# Nanobody variants against a bacterial DUF3347 domain-containing protein

The target was a bacterial DUF3347 domain-containing protein.

Target sequence: MHYLYCLAFIALAACGASEPVPPALAHYISAQEALAADDFDEAHNALQNLAQHADPALESLVQNAARGADITAVRAAFKPLSEEMIKGEIPDGYVRAYCSMADNDAGAHWIQRDQPRLMNPYFGATMLHCGVFKD

Starting nanobody, numbered sequentially along the chain: QVQLQESGGGLVQPGGSLRLSCAASGFTISDYPMYWVRQAPEKGLEWVSTISAGSRTIYYKDSVKGRFTVSRDNAKNTLYLQMNSLKPEDAAQYYCARFGSGRDTSLYRGQGTQVTVSS

Here is the predicted structure of the unmutated complex.
Amino acid sequence: MHYLYCLAFIALAACGASEPVPPALAHYISAQEALAADDFDEAHNALQNLAQHADPALESLVQNAARGADITAVRAAFKPLSEEMIKGEIPDGYVRAYCSMADNDAGAHWIQRDQPRLMNPYFGATMLHCGVFKD
Amino acid sequence: QVQLQESGGGLVQPGGSLRLSCAASGFTISDYPMYWVRQAPEKGLEWVSTISAGSRTIYYKDSVKGRFTVSRDNAKNTLYLQMNSLKPEDAAQYYCARFGSGRDTSLYRGQGTQVTVSS
Repeated sequence: MHYLYCLAFIALAACGASEPVPPALAHYISAQEALAADDFDEAHNALQNLAQHADPALESLVQNAARGADITAVRAAFKPLSEEMIKGEIPDGYVRAYCSMADNDAGAHWIQRDQPRLMNPYFGATMLHCGVFKD
Repeated sequence: QVQLQESGGGLVQPGGSLRLSCAASGFTISDYPMYWVRQAPEKGLEWVSTISAGSRTIYYKDSVKGRFTVSRDNAKNTLYLQMNSLKPEDAAQYYCARFGSGRDTSLYRGQGTQVTVSS
């Protein structure tokens, strides 16, 4: 009954409905969280799942990251993937971040859940909270 | 309240050694991961090493691994960096540091200590 009533008025009353997280973003975030936790196997798995939902703009970037043979290789490929991801619209509950010391002081961006602390996927435990929040 | 004071920098020849010290006050050093970072003139901050709160896990930047050793004396509330086989690219202002808590993303550090490596 509640859902049927909401559907009948979607054009006028849909402002309160939350949008689902796009599958590509959901898998990207799983990879980001795995890398922040120094978890190569989960990062690899998340990137394989992301490859199943990647737009043409992301396809080669995701494949390069998913091919990484170790966490260092995955992180190196995660940087250009993240540069493409941050160009898109970021849903509520997620935030862009940046660490100037990542990638041998060249700096790197990522997207993470909007939460109290930075979870740096390039450093992991090495320097987990390095960065600043970007809109 | 968080205060850090670095010391022990100086001028050395390539291949030389220095030991940096970092006296901490306003917090208990064993409660936090501690970092060494450095800054060369007109460059950004560069991560050098990490020691976990329990000192069980230590990380080094690849270019210093095997040459630098970080340690912590919790009784003296002091962090150390032993630097051996110094190279010209190691010349920088060195800082010990800790991150803020929660949404405080600040990197707390002292005034730093200068390391100069010249042939």

All structures and binding outcomes described here were predicted by computation, and none was measured.

## CDR3 and the CDR2 strands

In step 1, the paired replacement Phe99Tyr/Gly102Trp in CDR3 was predicted to weaken binding greatly. Phe99 had rested against target Met127, His129 and Cys130, while Gly102 had grazed target Pro116 and Arg117. The variant could not be placed reliably, so crowding by the added hydroxyl or indole was only a possible explanation. The starting nanobody remained the template, the best design so far and the basis for the next comparison.

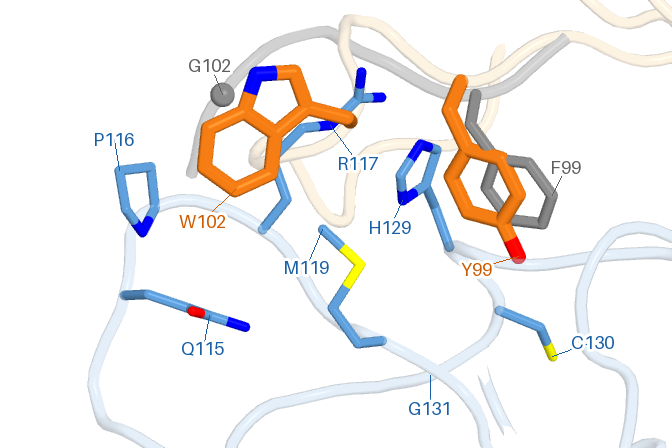
Phe99Tyr/Gly102Trp overlaid on the template's pose near target Pro116, Arg117, His129 and Cys130, with old side chains gray, new ones orange and target residues blue. In every panel, a dashed line is a polar contact in that particular model; the text follows the consensus of the predictions, so the two can differ.

Step 2, Thr50Ala/Arg103Gln, was strongly disfavored by the calculation. Thr50 in CDR2 had hydrogen-bonded to the backbone of target Thr126, and Arg103 in CDR3 had formed a salt bridge with target Asp114. The replacements removed both the hydroxyl and the charge, and no dependable binding geometry emerged to show which loss mattered.

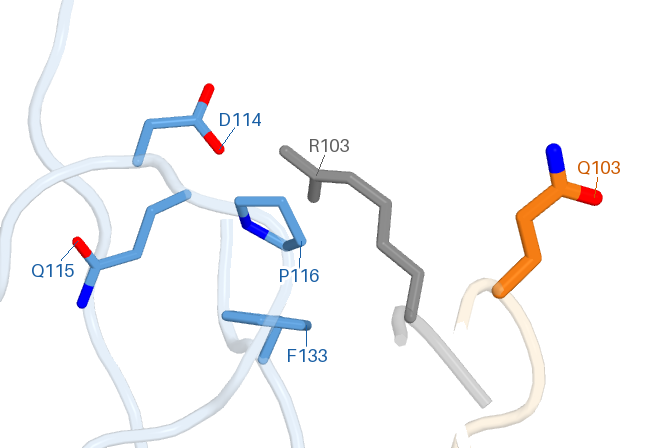
Arg103Gln overlaid on the template's pose, with target Asp114, Gln115, Pro116 and Phe133.

With Thr50Ser/Phe99Asn in step 3, the modelled interface deteriorated sharply, leaving the binding mode uncertain. Serine kept a hydroxyl at position 50, but the small, polar asparagine was probably a poor substitute for a ring lying against target Met127, His129 and Cys130. The two effects were not separated.

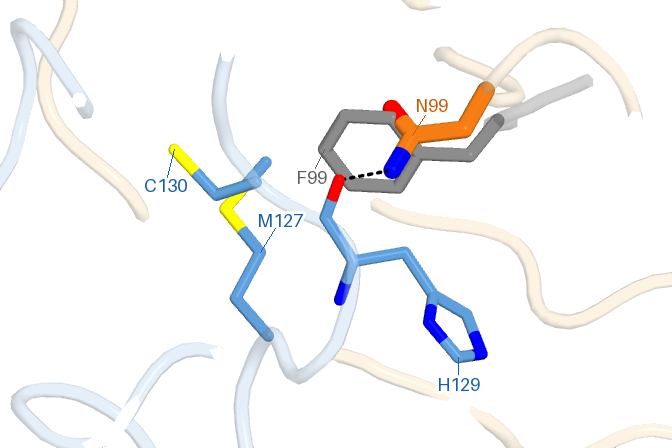
Phe99Asn with target Met127, His129 and Cys130.

Step 4 introduced Ile58Thr/Arg103Trp, which was predicted to strengthen binding and became the template. Trp103 gave up the salt bridge to target Asp114 and a hydrogen bond to the target Gln115 backbone, but lay against both residues as well as target Pro116 and Phe133. Its backbone hydrogen bond to Pro116 persisted, while one between binder Gly100 and target Arg117 disappeared. Broad indole packing may have outweighed these polar losses. Position 58 in CDR2 made no stable contact in either form, although its contribution could not be excluded.

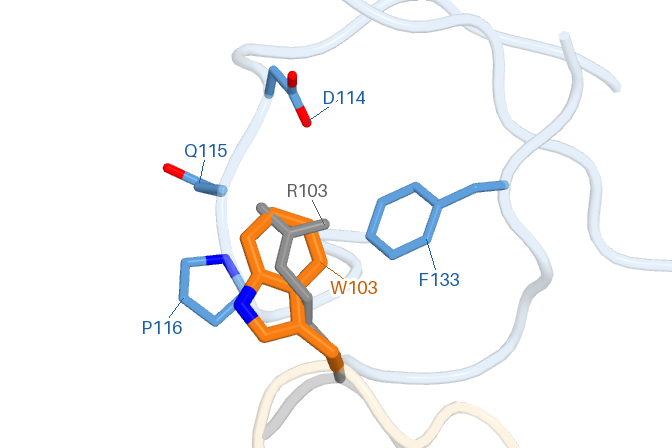
Arg103Trp with target Asp114, Gln115, Pro116 and Phe133.

## CDR1, CDR2 and the target loop around Thr126

The calculation strongly disfavored Tyr35Thr/Tyr59Asn in step 5. Tyr35 in CDR1 had packed against target Met127, which threonine scarcely reached. In CDR2, Tyr59 had covered target Ala125 and Thr126, whereas Asn59 contacted only Thr126. It gained a hydrogen bond there, which apparently did not make up for the loss of two aromatic rings.

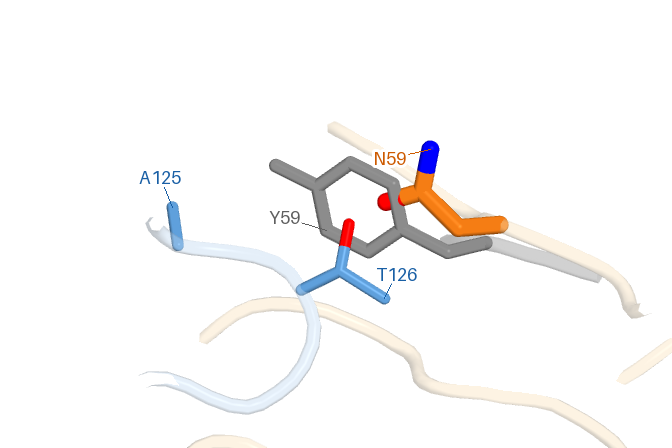
Tyr59Asn with target Ala125 and Thr126.

Step 6 changed the same positions with Tyr35Leu/Tyr59Arg, and predicted binding was much weaker. No trustworthy model of the complex resulted. A shorter aliphatic group and a flexible cation may have been unable to reproduce the tyrosines' contacts with target Ala125, Thr126 and Met127.

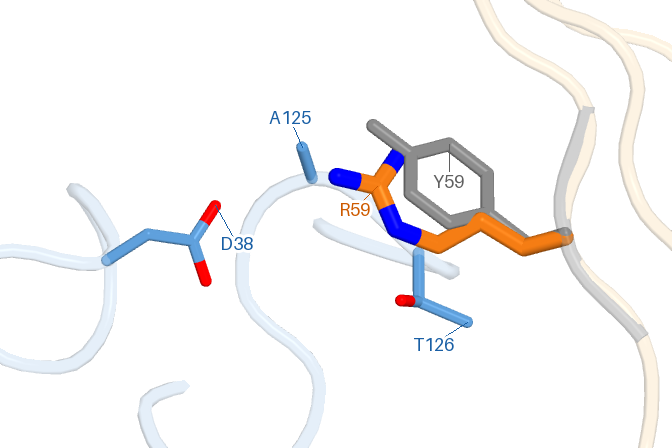
Tyr59Arg overlaid on the template's pose, with target Asp38, Ala125 and Thr126.

In step 7, the single CDR2 replacement Arg56Asp improved the modelled interface and was carried forward. Neither side chain touched the target consistently, so the contacts did not explain the gain. The charge reversal might have acted through longer-range electrostatics or loop conformation.

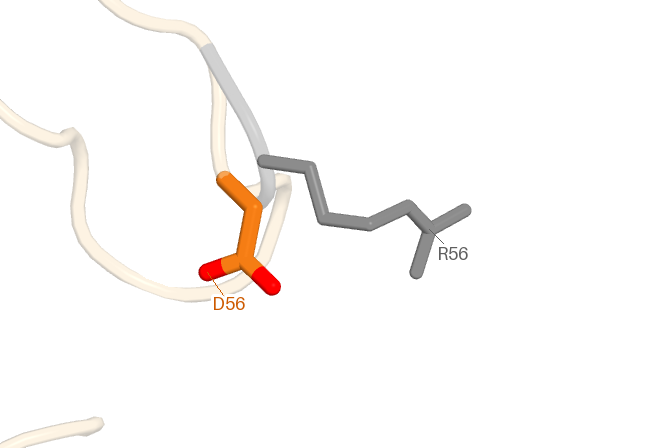
Arg56Asp, with no target residue close enough to be drawn.

Tyr35Lys/Leu107Ile, in step 8, was heavily disfavored relative to the new template and gave no reliable placement. Lysine introduced a charge where Tyr35 had met the nonpolar side chain of target Met127, a plausible mismatch. Leu107 in CDR3 had only brushed target Met101, but its replacement could also have contributed.

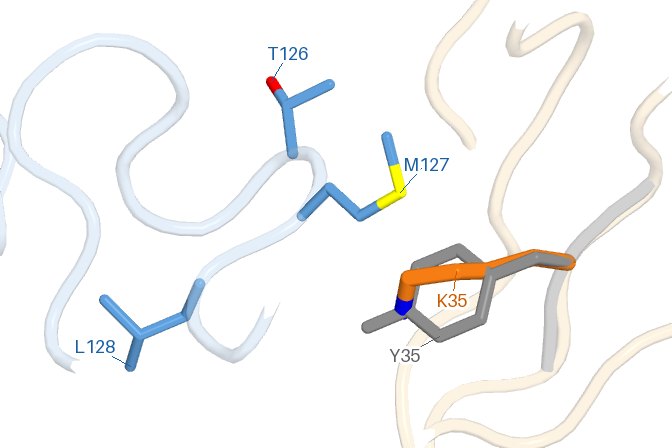
Tyr35Lys overlaid on the template's pose, with target Thr126, Met127 and Leu128.

Step 9 made Tyr35Leu alone and was predicted to weaken binding greatly. Leucine still contacted target Met127, but framework Trp47 of the binder lost its contact with target Phe123. Hydrophobicity alone therefore seemed insufficient at position 35, where the tyrosine may also have supported neighboring packing.

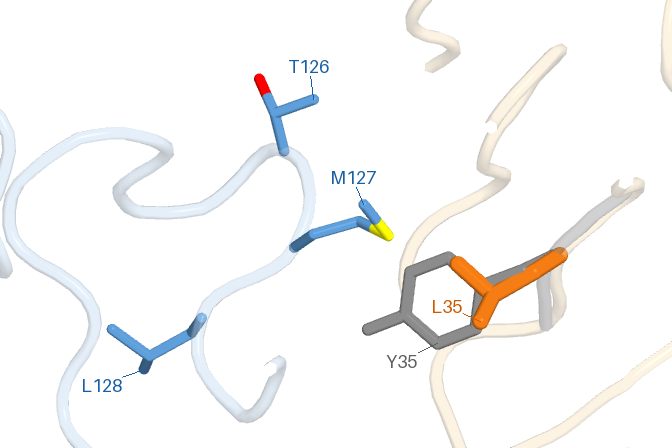
Tyr35Leu with target Thr126, Met127 and Leu128.

In step 10, Ser52Gln/Ser106Thr was favored by the calculation, and both replacements entered the template. Ser52 in CDR2 had made no lasting contact, whereas the longer glutamine reached the backbone of target Ala125 and formed a hydrogen bond. Position 106 in CDR3 had no steady partner before or after. The new bond was the likelier explanation, though it was not tested alone.

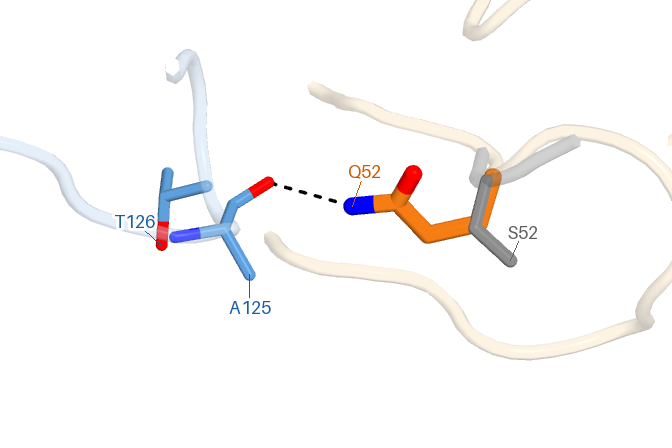
Ser52Gln with target Ala125 and Thr126.

## CDR3 and the patch around target Pro116 and Phe133

Step 11, Trp103Arg/Thr105Asp, left predicted binding essentially unchanged, and the template was kept. Arg103 regained the salt bridge to target Asp114 and contacted target Pro116 and Phe133. Thr105 had lain against target Leu118 and Phe133; aspartate instead touched target Val132 and Phe133 and hydrogen-bonded to the latter's backbone. Binder Val37 also gained a contact with target Met101. This more polar arrangement may have offset the loss of the indole.

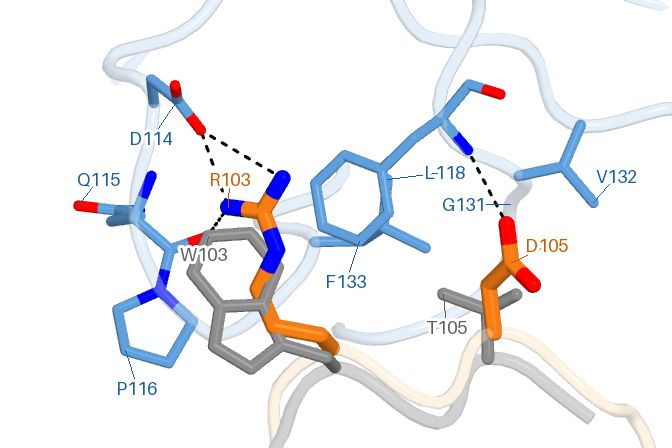
Trp103Arg/Thr105Asp with target Asp114, Pro116, Leu118, Val132 and Phe133.

After Gly102Val/Thr105Val in step 12, the modelled interface deteriorated severely, and the variant's position could not be established. Valine added bulk at position 102, next to target Pro116 and Arg117, and removed the hydroxyl at position 105. Together with step 1, this suggested a need for glycine's small size or flexibility, although Gly102 was never replaced alone.

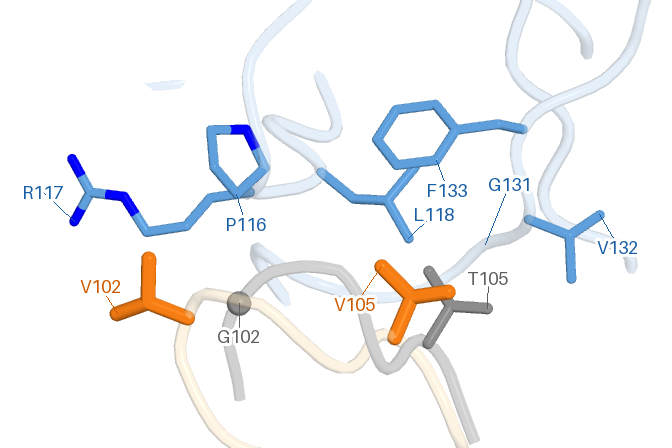
Gly102Val/Thr105Val with target Pro116, Arg117, Leu118 and Phe133.

## The binder face over target Ala125 to Cys130

Thr50Tyr/Tyr59Val, in step 13, was strongly disfavored, and no credible bound arrangement was found. A bulky ring replaced the threonine that had bonded to the target Thr126 backbone, while a short side chain replaced the ring over target Ala125 and Thr126. Crowding at one site and lost coverage at the other were both plausible.

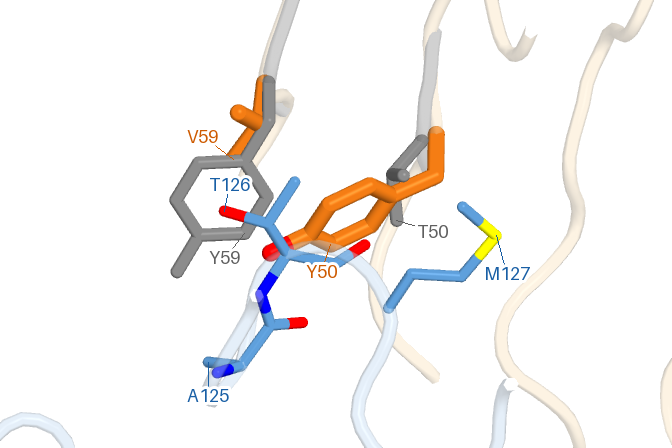
Tyr50 and Val59 of Thr50Tyr/Tyr59Val overlaid on the template's pose, with target Ala125, Thr126 and Met127.

In step 14, Tyr35Ile/Tyr59Thr was predicted to weaken binding. Ile35 maintained contact with target Met127, but Thr59 lost target Ala125 and only skimmed Thr126. The penalty was smaller than for the other replacements of this tyrosine pair, a difference the contacts did not clearly explain.

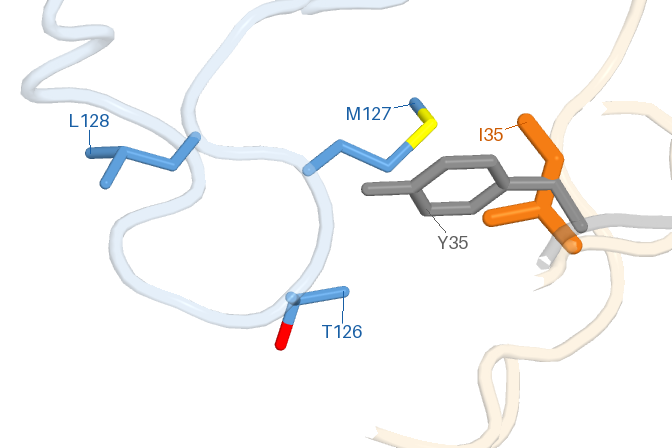
Tyr35Ile with target Thr126, Met127 and Leu128.

Step 15 introduced Gln52Phe/Phe99Asn, and the modelled interface deteriorated markedly. Phe52 traded the hydrogen bond to target Ala125 for packing against Ala125 and Thr126, while binder Tyr59 lost its own contact with Ala125. Asn99 kept target His129 but no longer reached Met127 or Cys130, consistent with a need for a large nonpolar group at position 99.

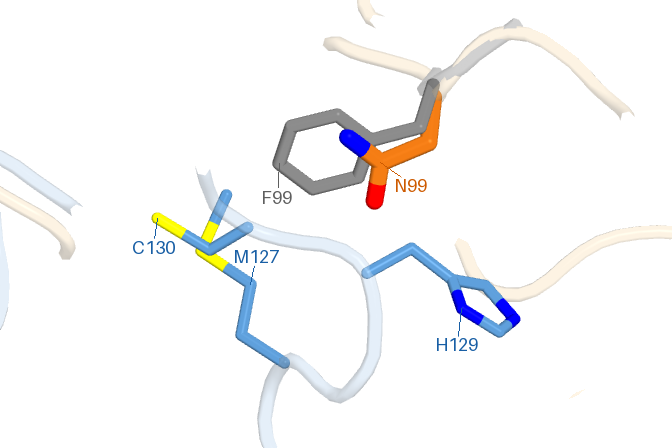
Phe99Asn with target Met127, His129 and Cys130.

The calculation strongly disfavored Thr50Asn/Tyr59Asn in step 16. Asn50 preserved the hydrogen bond to the target Thr126 backbone, and Asn59 touched Thr126 but lost target Ala125. Binder Tyr35 and Trp103 gained hydrogen bonds to the backbones of target Thr126 and Pro116, respectively. As in step 5, added hydrogen bonds did not rescue a variant lacking the Tyr59 ring.

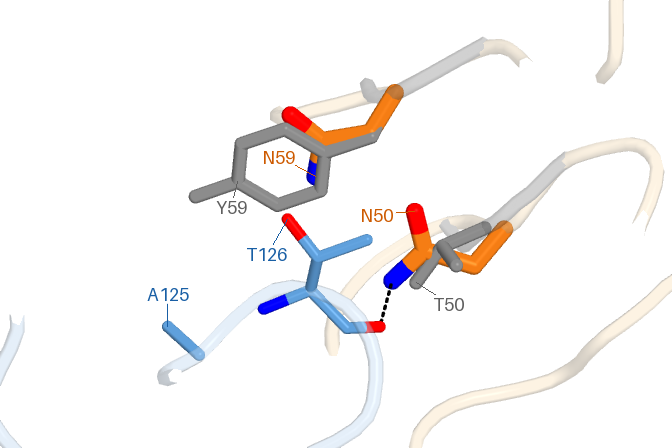
Thr50Asn/Tyr59Asn with target Ala125 and Thr126.

With Gln52Leu/Tyr59Leu in step 17, predicted binding was far weaker. Leu52 could not form glutamine's hydrogen bond and hardly reached target Ala125, while Leu59 contacted Ala125 but lost target Thr126. In the binder framework, Trp47 parted from target Phe123, and Glu46 from the like-charged target Asp105. These more distant changes suggested a shift in how the nanobody sat.

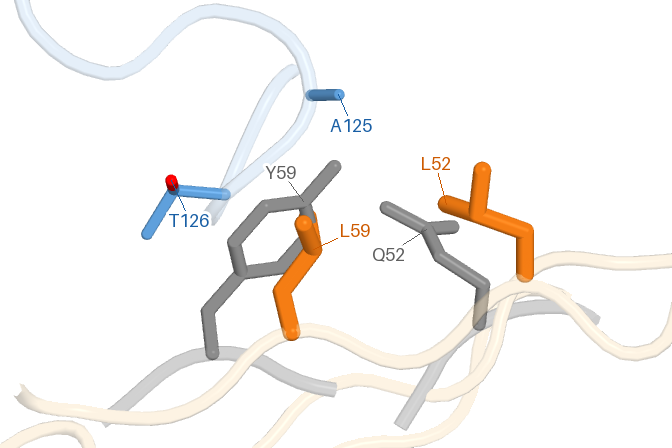
Gln52Leu/Tyr59Leu with target Ala125 and Thr126.

## The whole interface

The best design of the series was the template from step 10, carrying Ser52Gln/Arg56Asp/Ile58Thr/Arg103Trp/Ser106Thr. Its interface was modelled with confidence, and it was predicted to bind far more strongly than the starting nanobody.

Final sequence: QVQLQESGGGLVQPGGSLRLSCAASGFTISDYPMYWVRQAPEKGLEWVSTIQAGSDTTYYKDSVKGRFTVSRDNAKNTLYLQMNSLKPEDAAQYYCARFGSGWDTTLYRGQGTQVTVSS

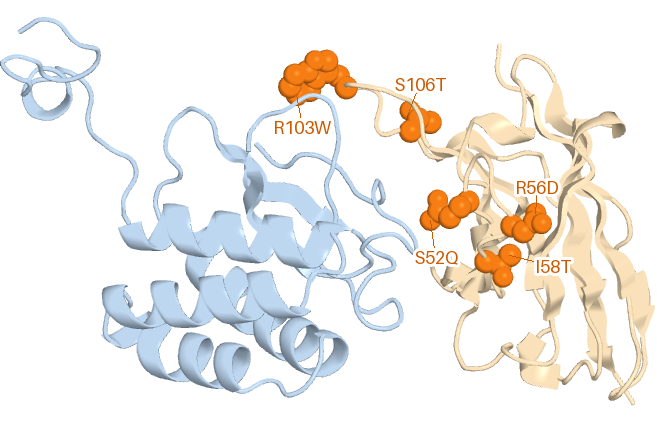
The final complex, with the target pale blue, the binder pale orange and side chains that differ from the start as orange spheres.

The predictions favored aromatic coverage of the target's loops: binder Tyr35 on Met127, Tyr59 on Ala125 and Thr126, and Phe99 on Met127, His129 and Cys130. Between these rings they favored polar side chains that reached the target backbone, a compact Thr50 for Thr126 and a longer Gln52 for Ala125. The framework, which was not varied, supplied Trp47 against target Phe123, Thr126 and Met127, Leu45 against target Met101, and a salt bridge from Lys61 to target Asp105.

In CDR3, Trp103 with Thr105 suited the target patch around Pro116 and Phe133, and Arg103 with Asp105 did about as well. Aspartate was preferred to arginine at position 56 despite making no steady contact. The calculation disfavored every variant that replaced Tyr35, Thr50, Tyr59, Phe99 or Gly102, although only Tyr35 was changed alone. The predictions therefore argued against enlarging Gly102, making Gln52 nonpolar, or exchanging the central rings for aliphatic, polar or charged side chains, even where a new hydrogen bond could form.